The target is an SseB protein N-terminal domain-containing protein from Thomasclavelia, and the sequence used here may be a single domain of it.

Target sequence: MIYNYQNNNDLDSLRDILEYLKSNPVYIITKIKISKKRLLTLSKDEIKFLLENPVSIDNKLYFSIFSKKVSKYCLELKLIDYLKLMKKLNVNAIVIDHNLESRLFLSKDTIEYLKYIIAFK

Starting design, a 65-residue minibinder: SLQEVMDEYAVKYARYAEGFDNPESGQTEAEVDALFFQVYELAKELEKDPRFVEMLRKADEQQNN

Modelled complex:
Amino acid sequence: MIYNYQNNNDLDSLRDILEYLKSNPVYIITKIKISKKRLLTLSKDEIKFLLENPVSIDNKLYFSIFSKKVSKYCLELKLIDYLKLMKKLNVNAIVIDHNLESRLFLSKDTIEYLKYIIAFK
Amino acid sequence: SLQEVMDEYAVKYARYAEGFDNPESGQTEAEVDALFFQVYELAKELEKDPRFVEMLRKADEQQNN
Repeated sequence: MIYNYQNNNDLDSLRDILEYLKSNPVYIITKIKISKKRLLTLSKDEIKFLLENPVSIDNKLYFSIFSKKVSKYCLELKLIDYLKLMKKLNVNAIVIDHNLESRLFLSKDTIEYLKYIIAFK
Repeated sequence: SLQEVMDEYAVKYARYAEGFDNPESGQTEAEVDALFFQVYELAKELEKDPRFVEMLRKADEQQNN
């Protein structure tokens, strides 16, 4: 499980997290069953309502995703799709599993690194 | 009334879900899109009503307990 990485400079830990995200499904929860195609075309306000995103934690905004399916409707998206949604919501950080002690925060700098990797691969 | 909106939401959602990724439903893509936005607007209306929000909170507590 991904946890305890918060602005650490541990390259092995960061690399493990990135490989996990590239290799394993991560999910968002939506209030209404929706296809990926429809979701990616929605306006900012529609996305905010459907995804209950972004979330505020300690007065900072995060895009909330999950490492496991939950009982509500879930969508499995690719990292690039999450980045598109984050851009629409004007949020630049991620929280994974925010309701768990093992929750993981990915900072703005980490997200910029992810964008760099995607652009060069 | 709240119940009337909830009933319409349930009916529209069922029709929407029937056409979701289902070519045998007889619904066109445009019809499914229109139903989605109707469902979306009803959901927004319901969540403005504090009685409905409380119903959701209680249901979540019961499921977790």

The site combines a target loop, Lys31 to Ser35, with a mostly helical stretch carrying Arg38, Leu42, Glu46, Phe49 and Leu50, so hydrophobic side chains lie among charged ones. The binder's first helix runs along the loop, and its second spans the site from target Arg38 to Phe49 and Lys31. All structures and binding effects here are computed estimates that await experimental confirmation. Each variant is built on the working design, the best so far, which is initially the starting design.

E29P/D33Q changes two acidic residues in binder helix 2. Glu29 has no steady target contact, while Asp33 lies against target Arg38 and forms a salt bridge with it. The pair is predicted to impair binding severely. The variant has no reliable placement on the target. Glutamine removes the charge facing the arginine and proline may disturb the helix, so either could be responsible.

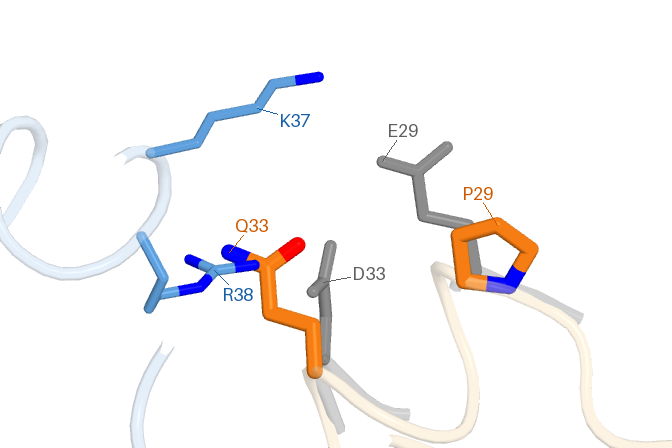
E29P/D33Q overlaid on the earlier design's pose, with old side chains in gray, new ones in orange and target Lys37 and Arg38 in blue. Only one of the repeated predictions is pictured each time, with dashes for its possible hydrogen bonds; some don't hold up in repeat predictions, and the text doesn't count them.

Q27M replaces a binder loop glutamine that makes no lasting contact with the target. The mutation leaves the design about an equally good binder in the prediction, and it is not kept. Met27 does not engage the target either, which likely explains the result. Elsewhere, binder Tyr16 meets target Ile32, binder Asp21 pairs with target Lys33, and binder Glu47 loses its packing against target Lys31.

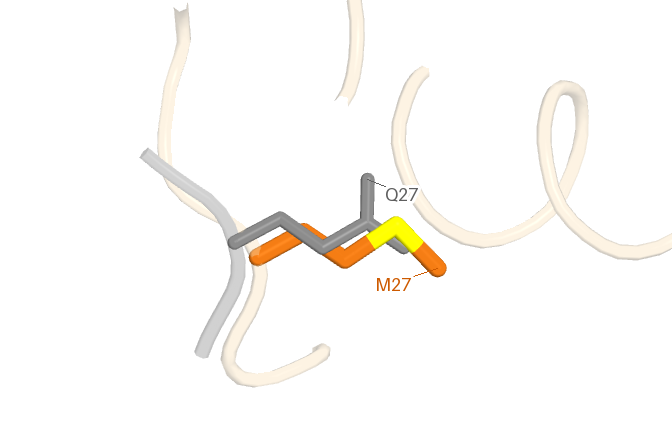
Q27M, with no target residue near enough to be drawn.

Y16L/F36W alters two binder aromatics. Tyr16, in helix 1, rests on target Lys33 and hydrogen-bonds to its backbone, while Phe36, in helix 2, sits among target Ile32, Ile34, Arg38, Leu42 and Leu50. With both mutations, the binder is expected to hold the target far less firmly. No dependable bound arrangement emerges. Leucine cannot supply the tyrosine's hydrogen bond, and tryptophan may be too large for the space, but the two effects cannot be separated.

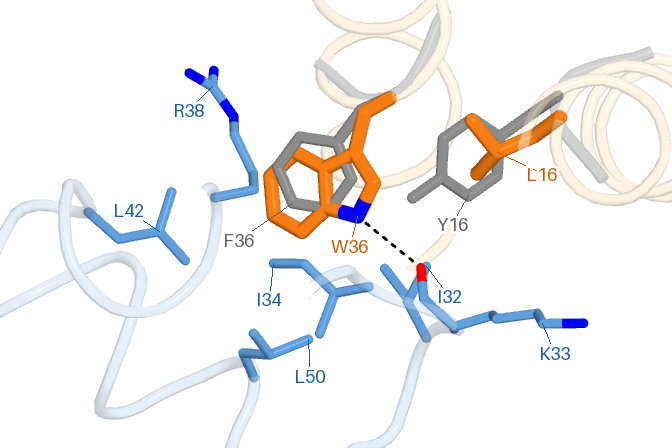
Y16L/F36W with target Ile32, Lys33, Ile34, Arg38, Leu42 and Leu50.

F37K/E45K puts two lysines into helix 2, where binder Phe37 touches target Leu42 and binder Glu45 has no steady partner on the target. The modelled variant looks like a worse binder than the working design. Binder Lys37 forms a salt bridge with target Glu46, and binder Lys45 stays out of contact. Binder Glu29 and Val32 pick up target Arg38, while binder Tyr40 loses target Leu50. Exposed salt bridges may be poor compensation for hydrophobic packing, although the charge reversal at position 45 could also contribute.

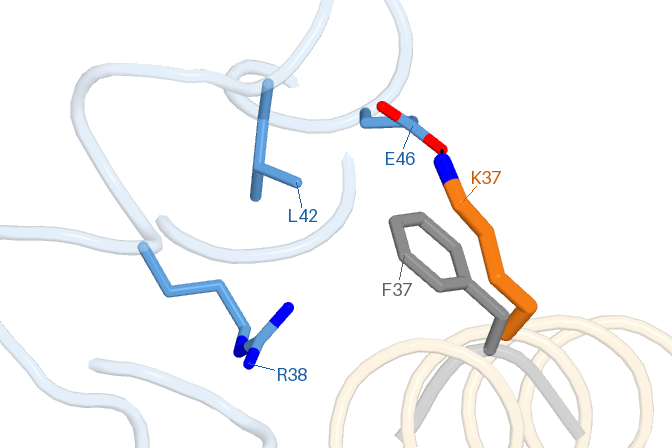
F37K with target Arg38, Leu42 and Glu46.

D33N changes only the binder aspartate that pairs with target Arg38. By the calculation, it probably impairs binding a great deal. Asn33 still hydrogen-bonds to the arginine, but the salt bridge and packing are gone. Asparagine is nearly the same size as aspartate, so the result suggests that the negative charge matters and that a neutral hydrogen bond cannot replace it.

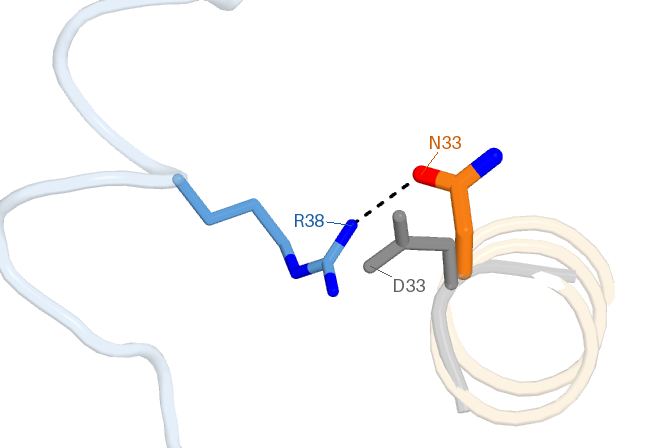
D33N beside target Arg38.

K44L replaces a helix 2 lysine that lies against target Phe49. It leaves the design a much weaker predicted binder. Leu44 touches the same ring, and the contacts do not explain the loss.

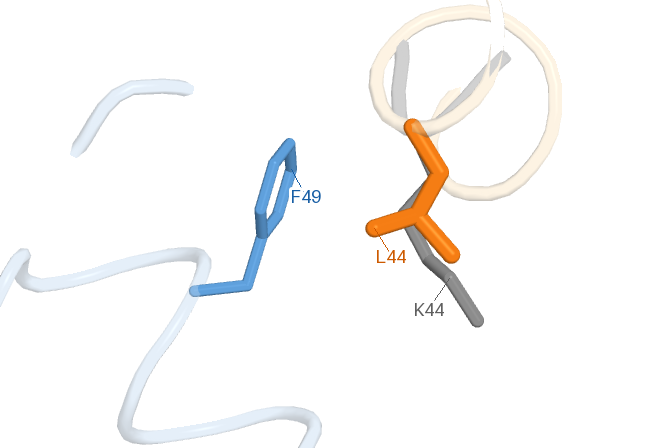
K44L beside target Phe49.

E47V changes a helix 2 glutamate that contacts target Phe49 and Lys31 and forms a salt bridge with the latter. With E47V, the modelled binder holds the target much less firmly. Val47 keeps the contact with the ring but loses the lysine altogether, and a new pairing of binder Asp21 with target Lys33 does not make up for it. The lost charge pair is the likely cause, perhaps compounded by valine's poor fit to helices.

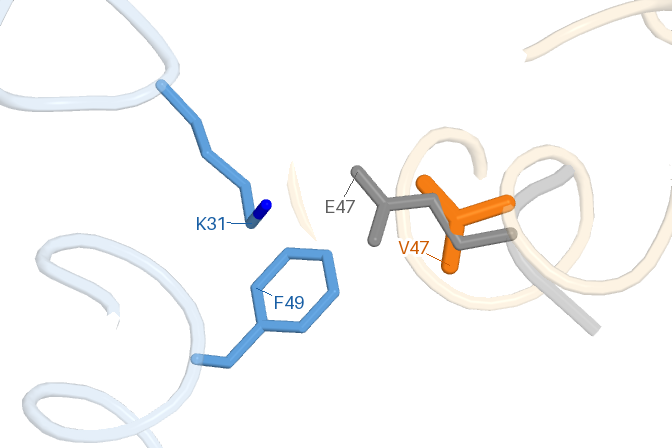
E47V with target Lys31 and Phe49.

F37K/Y40Q exchanges two helix 2 aromatics for polar residues. Phe37 contacts target Leu42, and Tyr40 lies across target Glu46, Phe49 and Leu50. In the prediction, this variant looks like a far worse binder than the working design. Its position on the target is uncertain. The earlier variant containing F37K suffered less, which points to the loss of Tyr40's broad packing surface, though Y40Q is not tested alone.

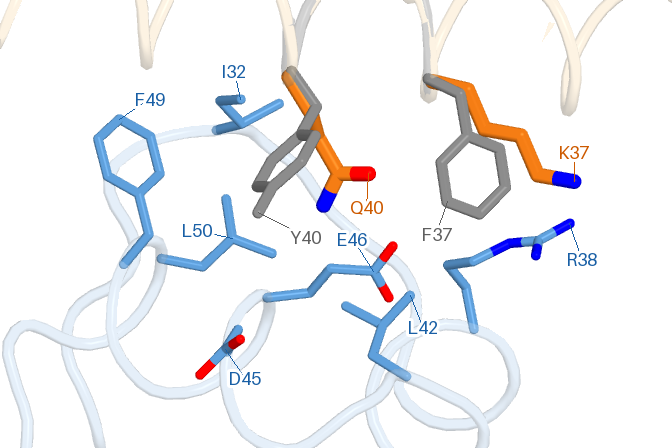
F37K/Y40Q superimposed on the earlier design's pose, with target residues including Leu42, Glu46, Phe49 and Leu50.

E47L returns to the binder glutamate that meets target Lys31 and Phe49. The mutation is computed to impair binding sharply, and no trustworthy complex results. Leucine suits helices well, so helix preference alone cannot account for both substitutions here. What valine and leucine share is the lack of a charge to pair with the target's lysine.

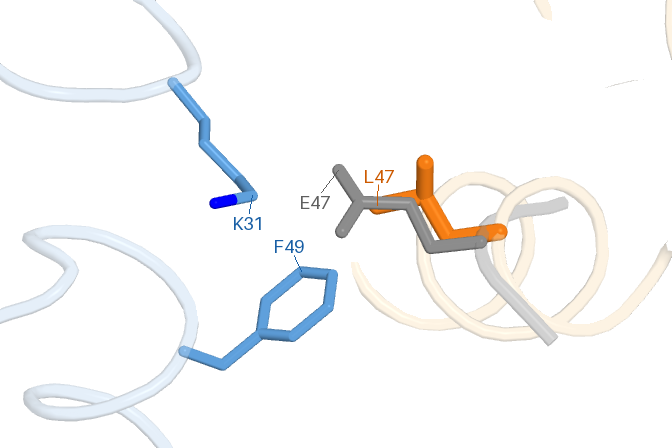
E47L with target Lys31 and Phe49.

D33K reverses the charge of the binder residue salt-bridged to target Arg38. It is expected to leave the design a far weaker binder. No bound geometry can be assigned with confidence. A lysine here would face another positive side chain, plausibly turning attraction into repulsion.

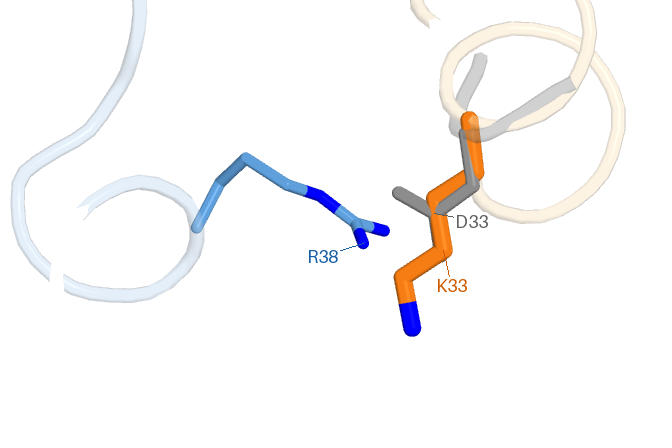
D33K laid onto the earlier design's pose beside target Arg38.

Y16Q/K44P changes binder Tyr16, which packs against target Lys33 and bonds to its backbone, and binder Lys44, which touches target Phe49. With these mutations, the binder is predicted to hold the target far less firmly. The variant finds no convincing placement. Glutamine lacks the ring's surface and reach, and proline within helix 2 would interrupt backbone hydrogen bonding, so either mutation may be enough.

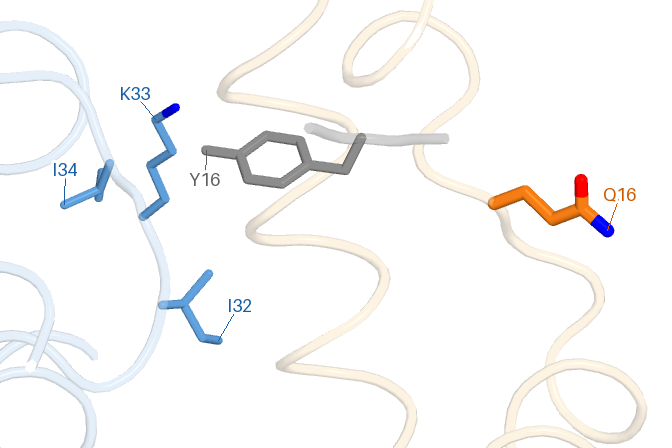
Y16Q overlaid on the earlier design's pose with target Ile32, Lys33 and Ile34.

D33S/F37Y alters successive turns of helix 2, where Asp33 pairs with target Arg38 and Phe37 rests on target Leu42. The computed variant looks like a much worse binder than the working design. Its contacts cannot be read reliably. Serine is short and uncharged, so the loss fits the other results at binder position 33, and the tyrosine's own effect remains unknown.

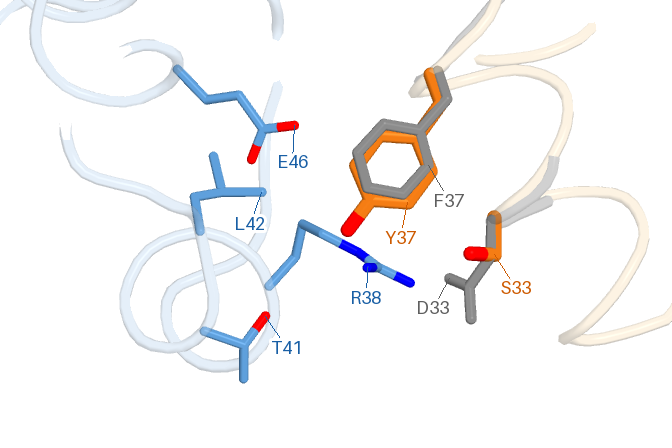
D33S/F37Y superimposed on the earlier design's pose with target Arg38, Thr41, Leu42 and Glu46.

F37W enlarges the binder ring that touches target Leu42. According to the prediction, it probably improves binding, and this variant becomes the working design. Trp37 keeps target Leu42 and also reaches target Glu46. Binder Phe36 gives up its own contact with that leucine, while binder Tyr16 gains target Ile32. The larger ring likely helps by covering more of the target while preserving the hydrophobic contact that lysine lost at this position.

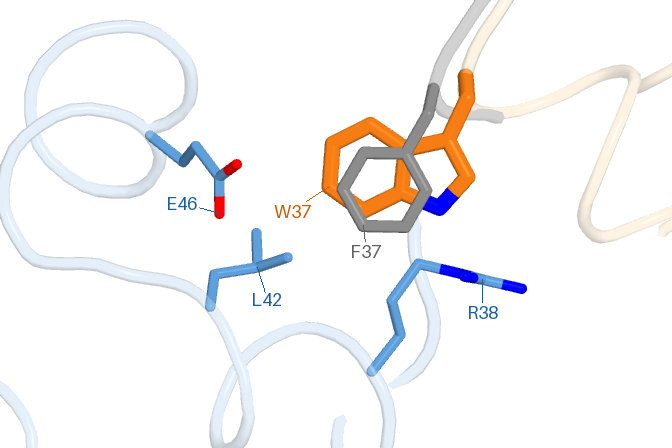
F37W with target Arg38, Leu42 and Glu46.

Y16E/F20D places two acids in helix 1. Tyr16 now contacts target Ile32 as well as Lys33, and Phe20 lies along target Lys33, Ile34 and Ser35. The pair leaves the design a far weaker binder by the computed estimate, with no well-defined complex. Although acids might complement the target's lysine, this loop seems to need the packing and backbone hydrogen bond that the aromatics provide. The share due to each mutation is unresolved.

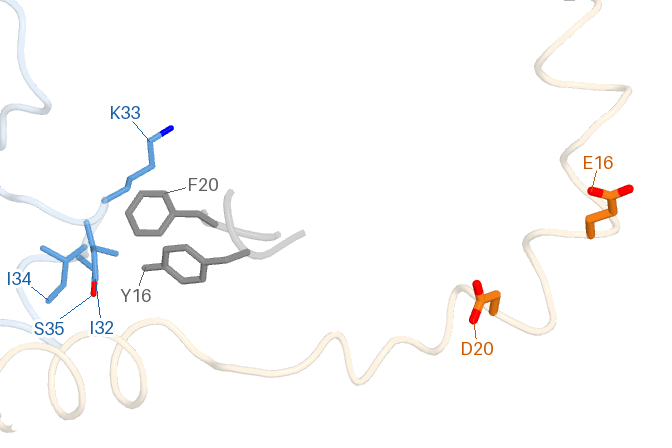
Y16E/F20D laid onto the earlier design's pose with target Ile32, Lys33, Ile34 and Ser35.

D60Y changes a helix 3 aspartate that only grazes target Lys72. With D60Y, the binder is modelled as holding the target less firmly. Tyr60 finds no steady contact, though binder Asp21 gains a salt bridge with target Lys33. The aspartate may offer a loose electrostatic attraction that tyrosine cannot, but so slight a contact is thin evidence.

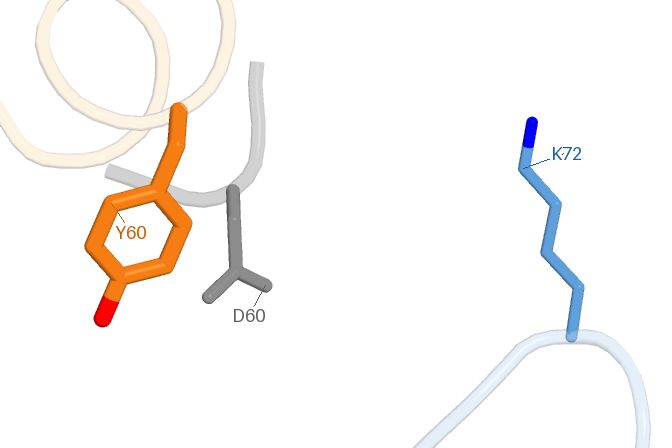
D60Y near target Lys72.

D33E lengthens the binder's acidic partner for target Arg38 by one methylene group. In the calculation, the variant looks like a far worse binder than the working design, and it cannot be placed reliably. Since the charge is preserved, geometry appears to matter too. The longer side chain may be unable to meet the arginine while the rest of the helix stays seated.

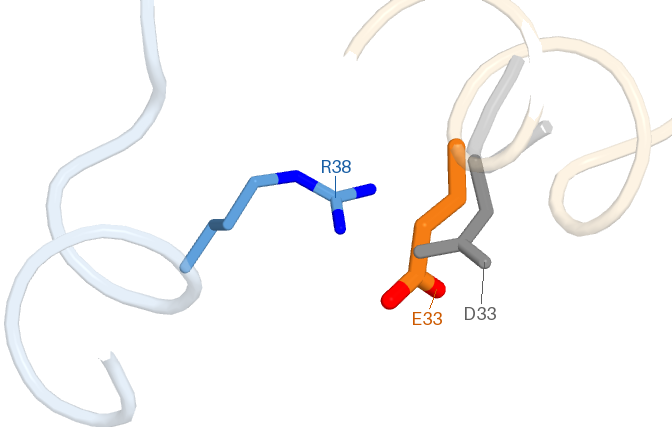
D33E overlaid on the earlier design's pose beside target Arg38.

D33E/K44F combines that longer acid opposite target Arg38 with a phenylalanine in place of the binder lysine on target Phe49. Together they are predicted to impair binding greatly. Again there is no credible bound arrangement. D33E alone does comparable damage, so all that can be said of K44F is that it provides no rescue.

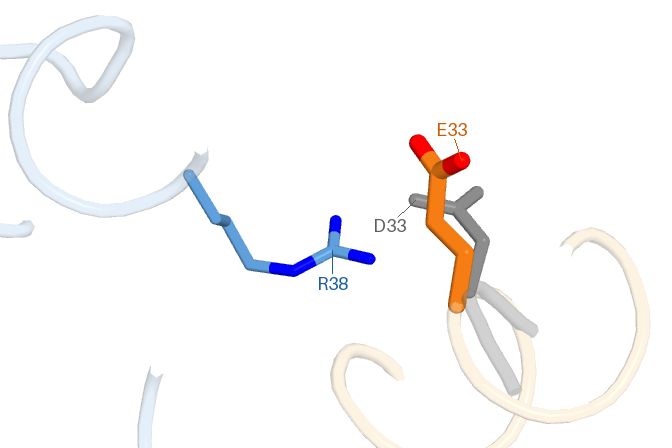
D33E from the double mutant, superimposed on the earlier design's pose beside target Arg38.

Q27M/A43L changes binder Gln27, in the loop and out of steady contact, and binder Ala43, which touches target Phe49 from helix 2. The pair leaves the design a stronger predicted binder, and both mutations join the working design. Met27 remains unengaged, whereas Leu43 contacts target Lys31 and Ile32 as well as Phe49. Binder Tyr40 also gains target Ile32, and binder Asp21 pairs with target Lys33. Q27M alone made little difference on the starting design, so the gain probably comes from leucine filling space that alanine left open.

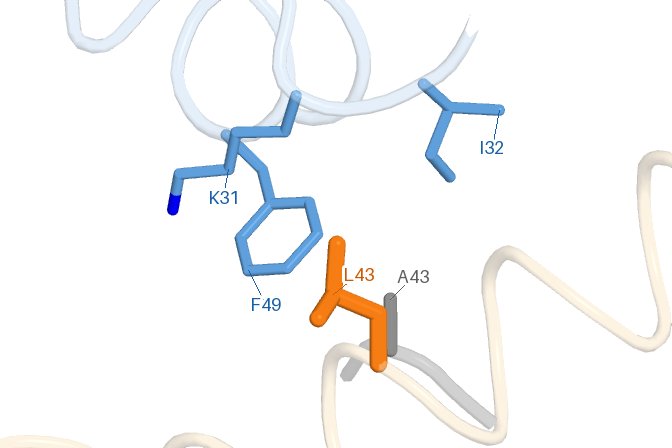
A43L with target Lys31, Ile32 and Phe49.

The best design overall carries Q27M/F37W/A43L: SLQEVMDEYAVKYARYAEGFDNPESGMTEAEVDALFWQVYELLKELEKDPRFVEMLRKADEQQNN

It is predicted to bind better than the starting design, and its interface is modelled with confidence. Beyond the main patch, binder Tyr13 packs against and hydrogen-bonds to target Tyr73. From helix 3, Asp60 forms a salt bridge with target Lys72 and Gln63 hydrogen-bonds to target Ser71.

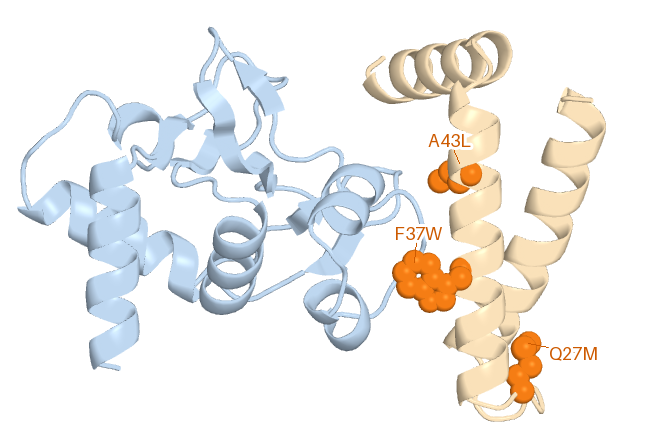
The whole final complex, with the target in pale blue, the binder in pale orange and the side chains changed by Q27M/F37W/A43L as orange spheres.

The predictions favor a binder that covers the target's hydrophobic residues, Ile32, Ile34, Leu42, Phe49 and Leu50, with one face of a helix. Binder Phe36, Trp37, Val39, Tyr40 and Leu43 form that face, and the gains accompany a larger aromatic at 37 and a larger aliphatic side chain at 43. On helix 1, Tyr13, Tyr16 and Phe20 line the target loop, with both tyrosines bonding to the backbone of target Lys33. The case for keeping the aromatics at binder positions 16, 20, 36 and 40 rests on their contacts and on double mutants, while Tyr13 and Val39 are never varied.

The predictions also favor an acid at each end of the hydrophobic face. Binder position 33 calls for aspartate opposite target Arg38, since even asparagine and glutamate fare badly, and position 47 prefers glutamate opposite target Lys31. Binder Lys44 and Asp60 are best retained on the available evidence. The changes to avoid are trading these charged residues for hydrophobic ones, replacing interface aromatics with polar side chains and, more tentatively, enlarging Phe36 or putting proline into helix 2.